This site asks a binder to cover a greasy patch while satisfying the charged groups around it. The target is a translational machinery protein from Bacteroidota, possibly just one domain. Its helices present hydrophobic W60, Y63, L88, L91, L92 and F98, bordered by K64, K71, H96, H97 and the loop residue D95.

Target sequence: MTPRKKSGVWMDHSMAYLIELASEHTEPTTIESPFTQEVKIESLGKSEHIMHNKQQDLQWVYYKQLGDTIKNYDEVLLFGPSTAKNELANLLKTDHHFDKIKVVIENAEKMTENQMQAFVRDHFSKQ

Starting nanobody: QVQLQESGGGLVQAGGSLRLSCAASGNGFRIQTMGWYRQAPGKEREFVAAISFFDDIDYADSVKGRFTISRDNAKNTVYLQMNSLKPEDTAVYYCASGGGEYWGQGTQVTVSS

A model of the two together, with the target as the first chain:
């Protein structure tokens, strides 16, 4: 096996930032929830009823995108201020294709991208 | 409450093709692992194919390369495209969700030689 690939994902229900441990000089990759993009355009003329149903569907698209990204790593730290990271982790557990990926969850407040990079570096330096 | 309804079964000559459909009704099916199982007379029900929330796919070795599972989330429907059918594929095919929590009624597939 090649060296283990590790990443951190700061996330809430709207956005995720992907931080790779081996790329300290690279800007984090951003994964934005499709709901946030579409809500900006559609909230001008749509009813709350329709927005609620669409929000659930877009939330699942967002989690699928994150799962597809996580498959590229051997170990992932999920961190952030909301329950989104817990919801994603629960979905990953239902799919045995993620069984070999170590997923660690930590609560964290909203933070800058530089703080996210430091948080991820500090987490993985403990090993 | 969750209901699964299979369709697309029938009689086909060996080497032929069929496409099975499984329509799901009820809330929350998007997040379920969906699968196809089959049961020949006098045999235990066996796994055929599954597709997860993340679109990860598994096939039984006996169908790999011949069958294709897919999902249309807008229609809450799962498909099984069966190509290069053999007489040993003859069975009642069942759609299932949640690792077997919910099952359809089954659709008969008969492959004649």
């Amino acid at each position: 096996m090649t060296p283990r690939k590790k990443s951190g994902v700061w996330m809430d229900h709207s956005m995720a930032y992907l931080i790779e441990l081996a790329s300290e000089h690279t800007e984090p990759t951003t994964i934005e929830s499709p709901f946030t993009q579409e809500v900006k355009i559609e909230s001008l003329g749509k009813s709350e009823h329709i927005m609620h149903n669409k929000q659930q569907d877009l939330q699942w698209v967002y989690y699928k995108q994150l799962g597809d990204t996580i498959k590229n790593y051997d170990e992932v730290l999920l961190f952030g201020p909301s329950t989104a990271k817990n919801e994603l982790a629960n979905l990953l557990k239902t799919d045995h294709h993620f069984d070999k990926i170590k997923v660690v969850i930590e609560n964290a407040e909203k933070m800058t991208e530089n703080q996210m990079q430091a948080f991820v570096r500090d987490h993985f330096s403990k090993q | 409450q969750v209901q699964l309804q299979e369709s697309g079964g029938g009689l086909v000559q060996a080497g032929g093709s069929l496409r099975l459909s499984c329509a799901a009704s009820g809330n929350g099916f998007r997040i379920q692992t969906m699968g196809w199982y089959r049961q020949a007379p006098g045999k235990e029900r066996e796994f055929v194919a599954a597709i997860s929330f993340f679109d990860d796919i598994d096939y039984a070795d006996s169908v790999k390369g011949r069958f294709t599972i897919s999902r249309d989330n807008a229609k809450n429907t799962v498909y099984l495209q069966m190509n290069s059918l053999k007489p040993e594929d003859t069975a009642v095919y069942y759609c299932a969700s949640g690792g077997g929590e919910y099952w359809g009624q089954g659709t008969q597939v008969t492959v004649s030689s």

The nanobody starts with R30 and I31 of CDR1 against target W60, F53 and F54 of CDR2 on the hydrophobic patch, and S52, D56 and D58 facing the polar rim. Numbering is sequential along each chain, not by antibody convention. All structures and effects here come from computed predictions, not measurements.

## Position 28

How does G28N affect recognition of the target? Predicted recognition improves. Neither glycine nor asparagine at this CDR1 position touches the target steadily, so contacts do not explain the gain. G28N is carried forward into the current lead.

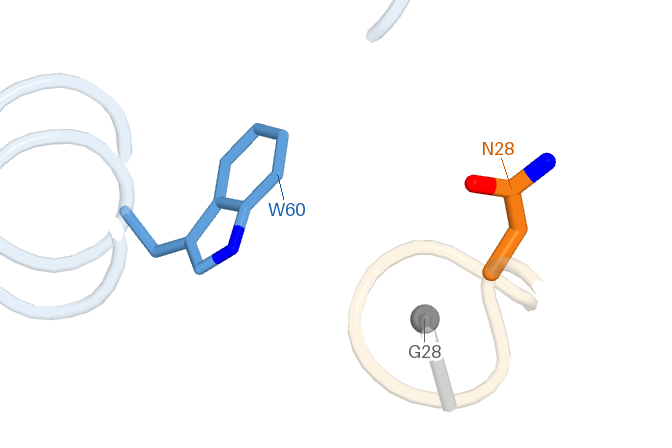
G28N near target W60, with the old side chain gray, the new one orange and target residues blue. Each close-up shows one of several predicted models, with close polar atoms joined by dashes; some don't hold up in repeat predictions, and the text doesn't count them.

## Positions 30 and 54

What is the net effect of R30Y with F54V? A large predicted loss in binding, with no reliable pose. In the current lead, R30 forms a salt bridge with target D57 and rests on W60, while F54 touches target K64, G67, L88, L91, L92, D95 and F98. Tyrosine lacks the charge and valine the reach; either could be responsible.

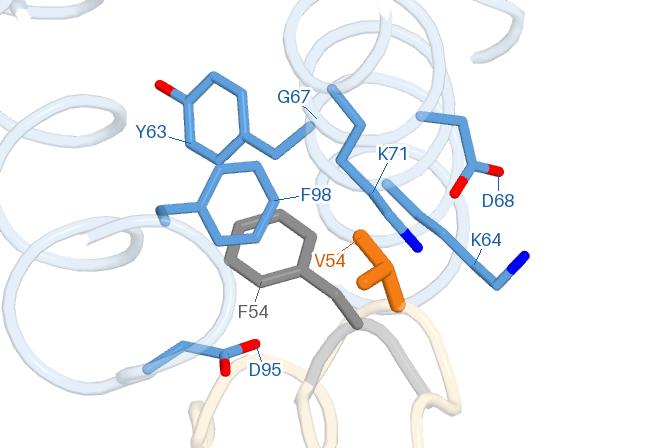
F54V with target K64, G67, D95 and F98.

## Positions 33 and 58

Does T33D with D58E strengthen or weaken the complex? It weakens it greatly in the prediction, leaving the pose uncertain. The binder's T33 normally hydrogen-bonds to the backbone of target T94, and D58 to target H96 and H97. A new charge or a longer acid might upset these bonds.

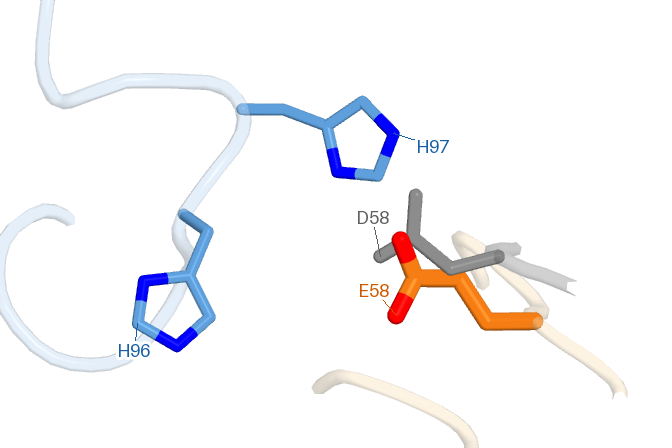
D58E with target H96 and H97.

## Positions 30 and 52

Is R30G with S52D expected to increase affinity? No, a large decrease is expected, and no convincing pose emerges. Glycine removes the side chain that meets target D57 and W60. Aspartate replaces a hydrogen bond to target D95 with possible repulsion. The two effects cannot be separated here.

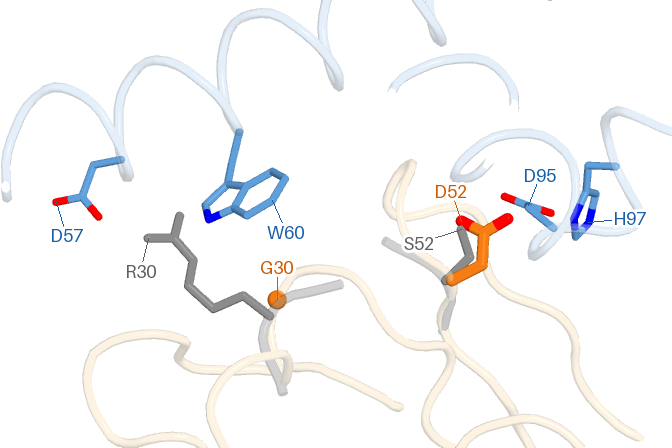
S52D and R30G, overlaid on the earlier pose, with target D57, W60, D95 and H97.

## Positions 56 and 58

Would the variant with D56P and D58E bind less well than the current lead? Yes, far less well by prediction, with no dependable placement. Proline gives up the salt bridge from D56 to target K71 and may constrain CDR2. D58E appears in a second large loss, but again with a companion edit.

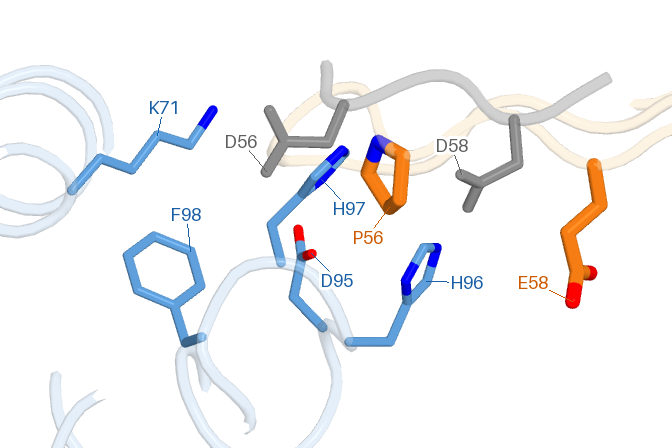
D56P and D58E with target K71, D95, H96 and H97.

## Position 31

How does I31W compare with the current lead? It probably matches it in predicted binding. Tryptophan keeps isoleucine's contacts with target W60 and L91 and also reaches Q59 and Y63. Touching more surface brings no evident benefit, and I31 stays.

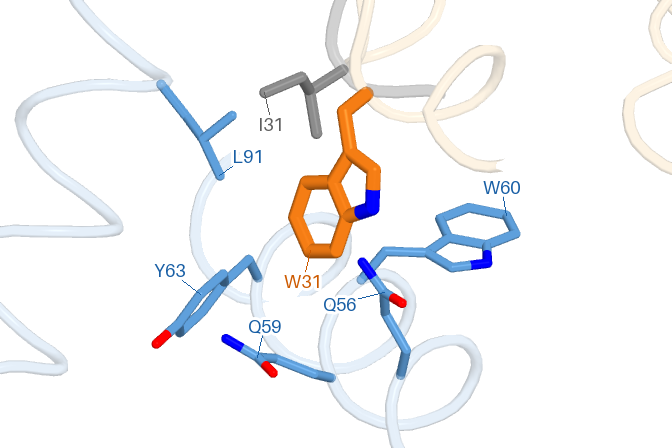
I31W with target Q59, W60, Y63 and L91.

## Positions 31, 56 and 101

What do I31T, D56N and E101K together do to recognition? Predicted recognition improves. D56 pairs with target K71 but sits close to the like charge of target D95; neutral N56 hydrogen-bonds to both, plausibly relieving that repulsion. T31 still touches target W60 and L91, and position 101 in CDR3 has no steady contact before or after. No edit can be credited alone, and all three join the current lead.

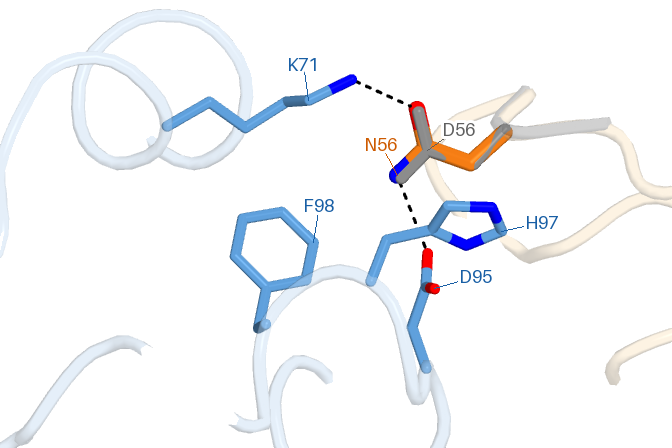
D56N with target K71, D95 and H97.

## Positions 52 and 55

What is the net effect of S52T with D55E? A predicted gain in binding. Threonine keeps serine's hydrogen bond to target D95 and adds a methyl group. D55 only grazes target K64, whereas the longer E55 lies against it. That closer fit may help, though neither edit is tested alone. Both are carried forward.

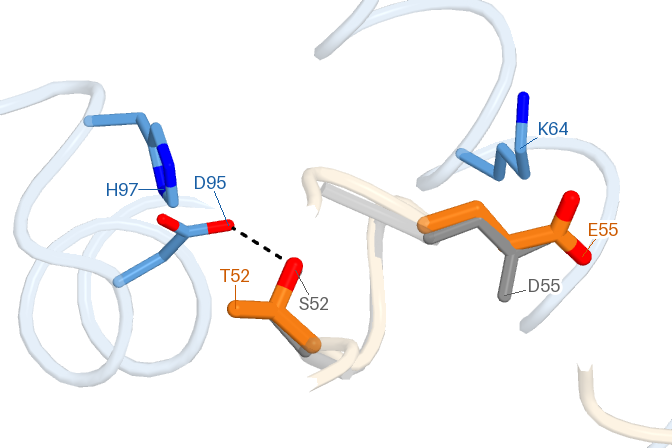
S52T and D55E with target K64, D95 and H97.

## Positions 31, 33 and 57

Do T31V, T33V and I57S strengthen or weaken the complex? They sharply weaken the modelled complex, and its pose is unresolved. In the current lead, T31 meets target W60 and L91, while T33 and I57 merely brush target T94 and H97. Such light contacts hardly explain the loss; altered loop shape is one possibility.

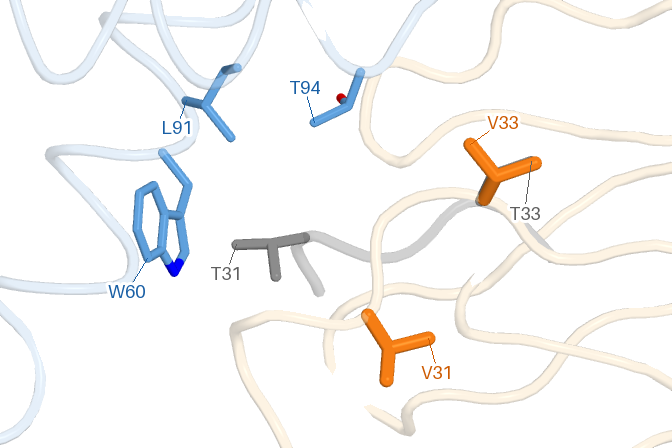
T31V and T33V, overlaid on the earlier pose, with target W60, L91 and T94.

## Positions 52, 53 and 54

Are T52V, F53L and F54Y expected to raise affinity? No, a steep fall is expected, with no trustworthy pose. Valine cannot hydrogen-bond to target D95, leucine removes the ring lying on target W60, Y63, K64 and L91, and tyrosine brings a hydroxyl to a largely hydrophobic spot. Any of these could contribute.

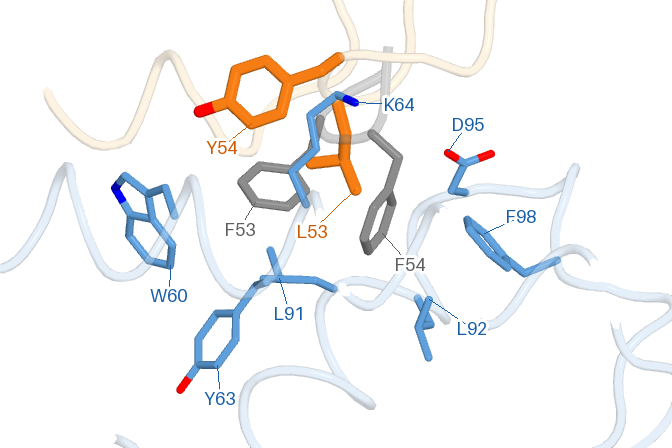
F54Y and F53L, overlaid on the earlier pose, with target W60, Y63, L91, L92 and F98.

## Position 58

Would the D58G variant bind less well than the current lead? Yes, predicted binding is far weaker. The hydrogen bonds to target H96 and H97 disappear, glycine makes no steady contact, and the binder shifts. This single edit suggests that the aspartate anchors that edge of the interface.

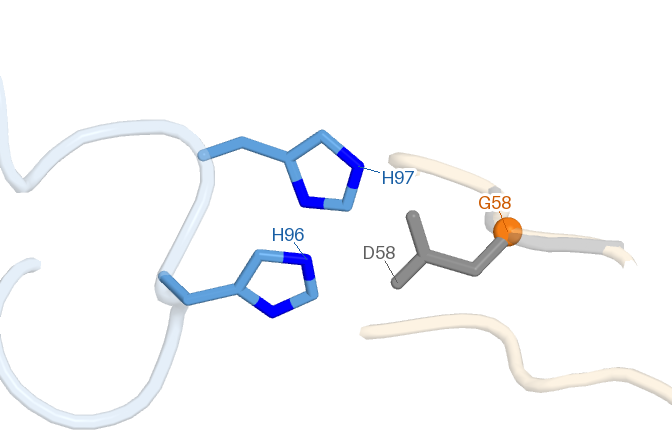
D58G with target H96 and H97.

## Position 53

How does F53L alone compare with the current lead? It is predicted to underperform by a wide margin. Leucine still touches target W60 and L91 but loses Y63 and K64. The binder's T31 also loses target L91, and F54 loses target L88; a regained salt bridge from R30 to target D57 does not compensate. The broad ring seems to support its neighbours' packing too.

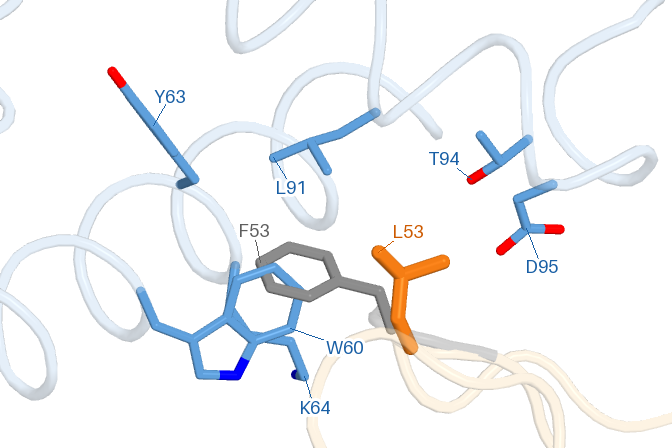
F53L with target W60, Y63, K64 and L91.

## Positions 53, 57 and 58

How do F53Y, I57T and D58T affect recognition? Predicted recognition suffers badly, and the binder has no clear placement. Tyrosine adds a polar group to the ring on the hydrophobic patch, and I57T alters a marginal contact with target H97. D58T removes the carboxylate facing the target histidines, which might suffice to explain the loss.

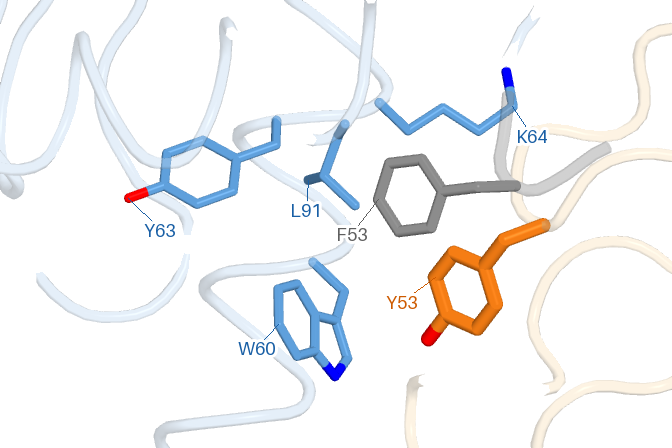
F53Y, overlaid on the earlier pose, with target W60, Y63, K64 and L91.

## Positions 53 and 58

What is the net effect of F53P with D58R? A large predicted loss in binding, without a credible pose. Proline cannot span the surface from target W60 to K64 as phenylalanine does, and arginine presents a long cation to target H96 and H97. Both positions have already proved sensitive to single edits.

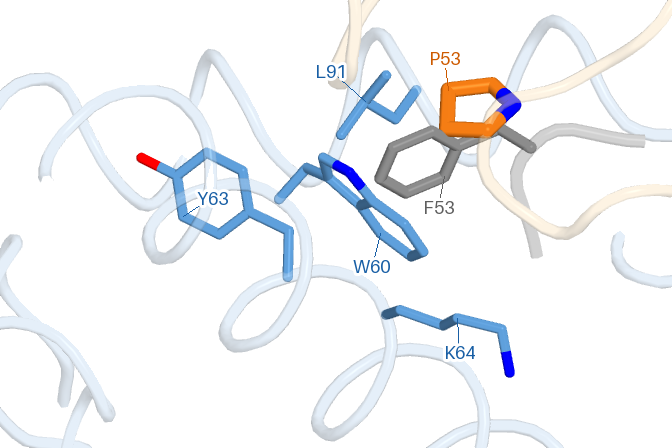
F53P with target W60, Y63, K64 and L91.

## Position 31 again

Does T31F strengthen or weaken the complex? It is predicted to weaken it greatly. Phenylalanine touches target W60 and L91 just as threonine does, so the contacts do not explain this. Nor does size alone, since the larger tryptophan was tolerated in an earlier lead.

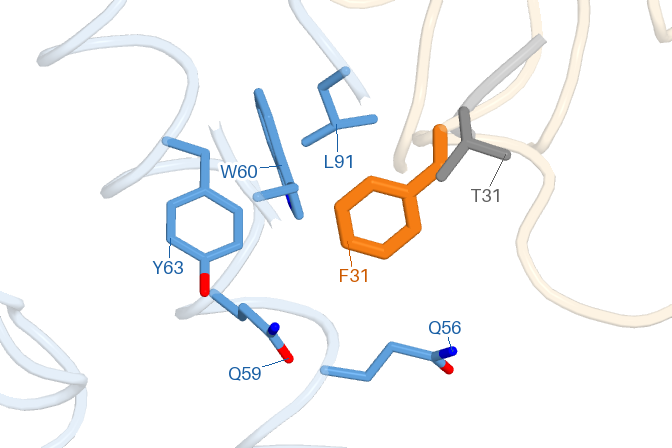
T31F with target Q59, W60, Y63 and L91.

## Positions 53, 54 and 55

Are F53Y, F54L and E55R expected to increase affinity? No, a large decrease is expected, and the pose is again unreliable. Both rings on the hydrophobic patch change, and arginine puts a positive charge beside target K64. Poorer packing and repulsion are both plausible causes.

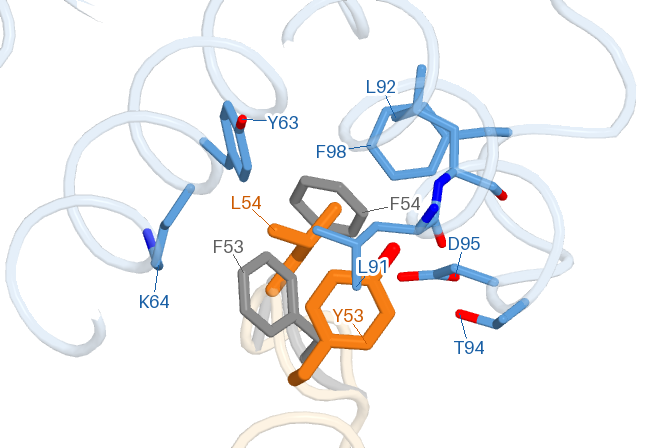
F54L and F53Y, overlaid on the earlier pose, with target Y63, K64, L91, L92 and F98.

## What this target wants

The best design carries G28N, I31T, S52T, D55E, D56N and E101K. It is predicted to bind far better than the starting nanobody, with moderate confidence in its interface.

Final sequence: QVQLQESGGGLVQAGGSLRLSCAASGNNFRTQTMGWYRQAPGKEREFVAAITFFENIDYADSVKGRFTISRDNAKNTVYLQMNSLKPEDTAVYYCASGGGKYWGQGTQVTVSS

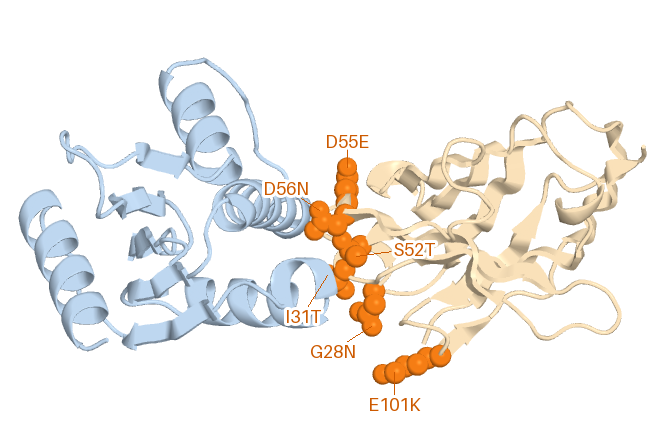
The whole final complex, with the target pale blue, the binder pale orange and side chains that differ from the start as orange spheres.

The predictions favor an interface carried by CDR2. Its F53 spans target W60, Y63, K64 and L91, and its D58 hydrogen-bonds to target H96 and H97; single edits support both. F54 covers target L88, L91, L92 and F98, and every candidate replacing it fares far worse, though always with other edits.

At the rim, the favored binder residues are a small hydroxyl side chain at 52 for target D95, glutamate at 55 against target K64, and a neutral amide at 56 between target K71 and D95. These preferences come from combined edits. In CDR1, R30 and T31 rest on target W60, while the retained N28, like K101 in CDR3, has no steady contact.

The predictions argue against shrinking the ring at 53, removing the aspartate at 58 or placing phenylalanine at 31. More tentatively, they discourage acids beside target D95 and positive charge beside target K64.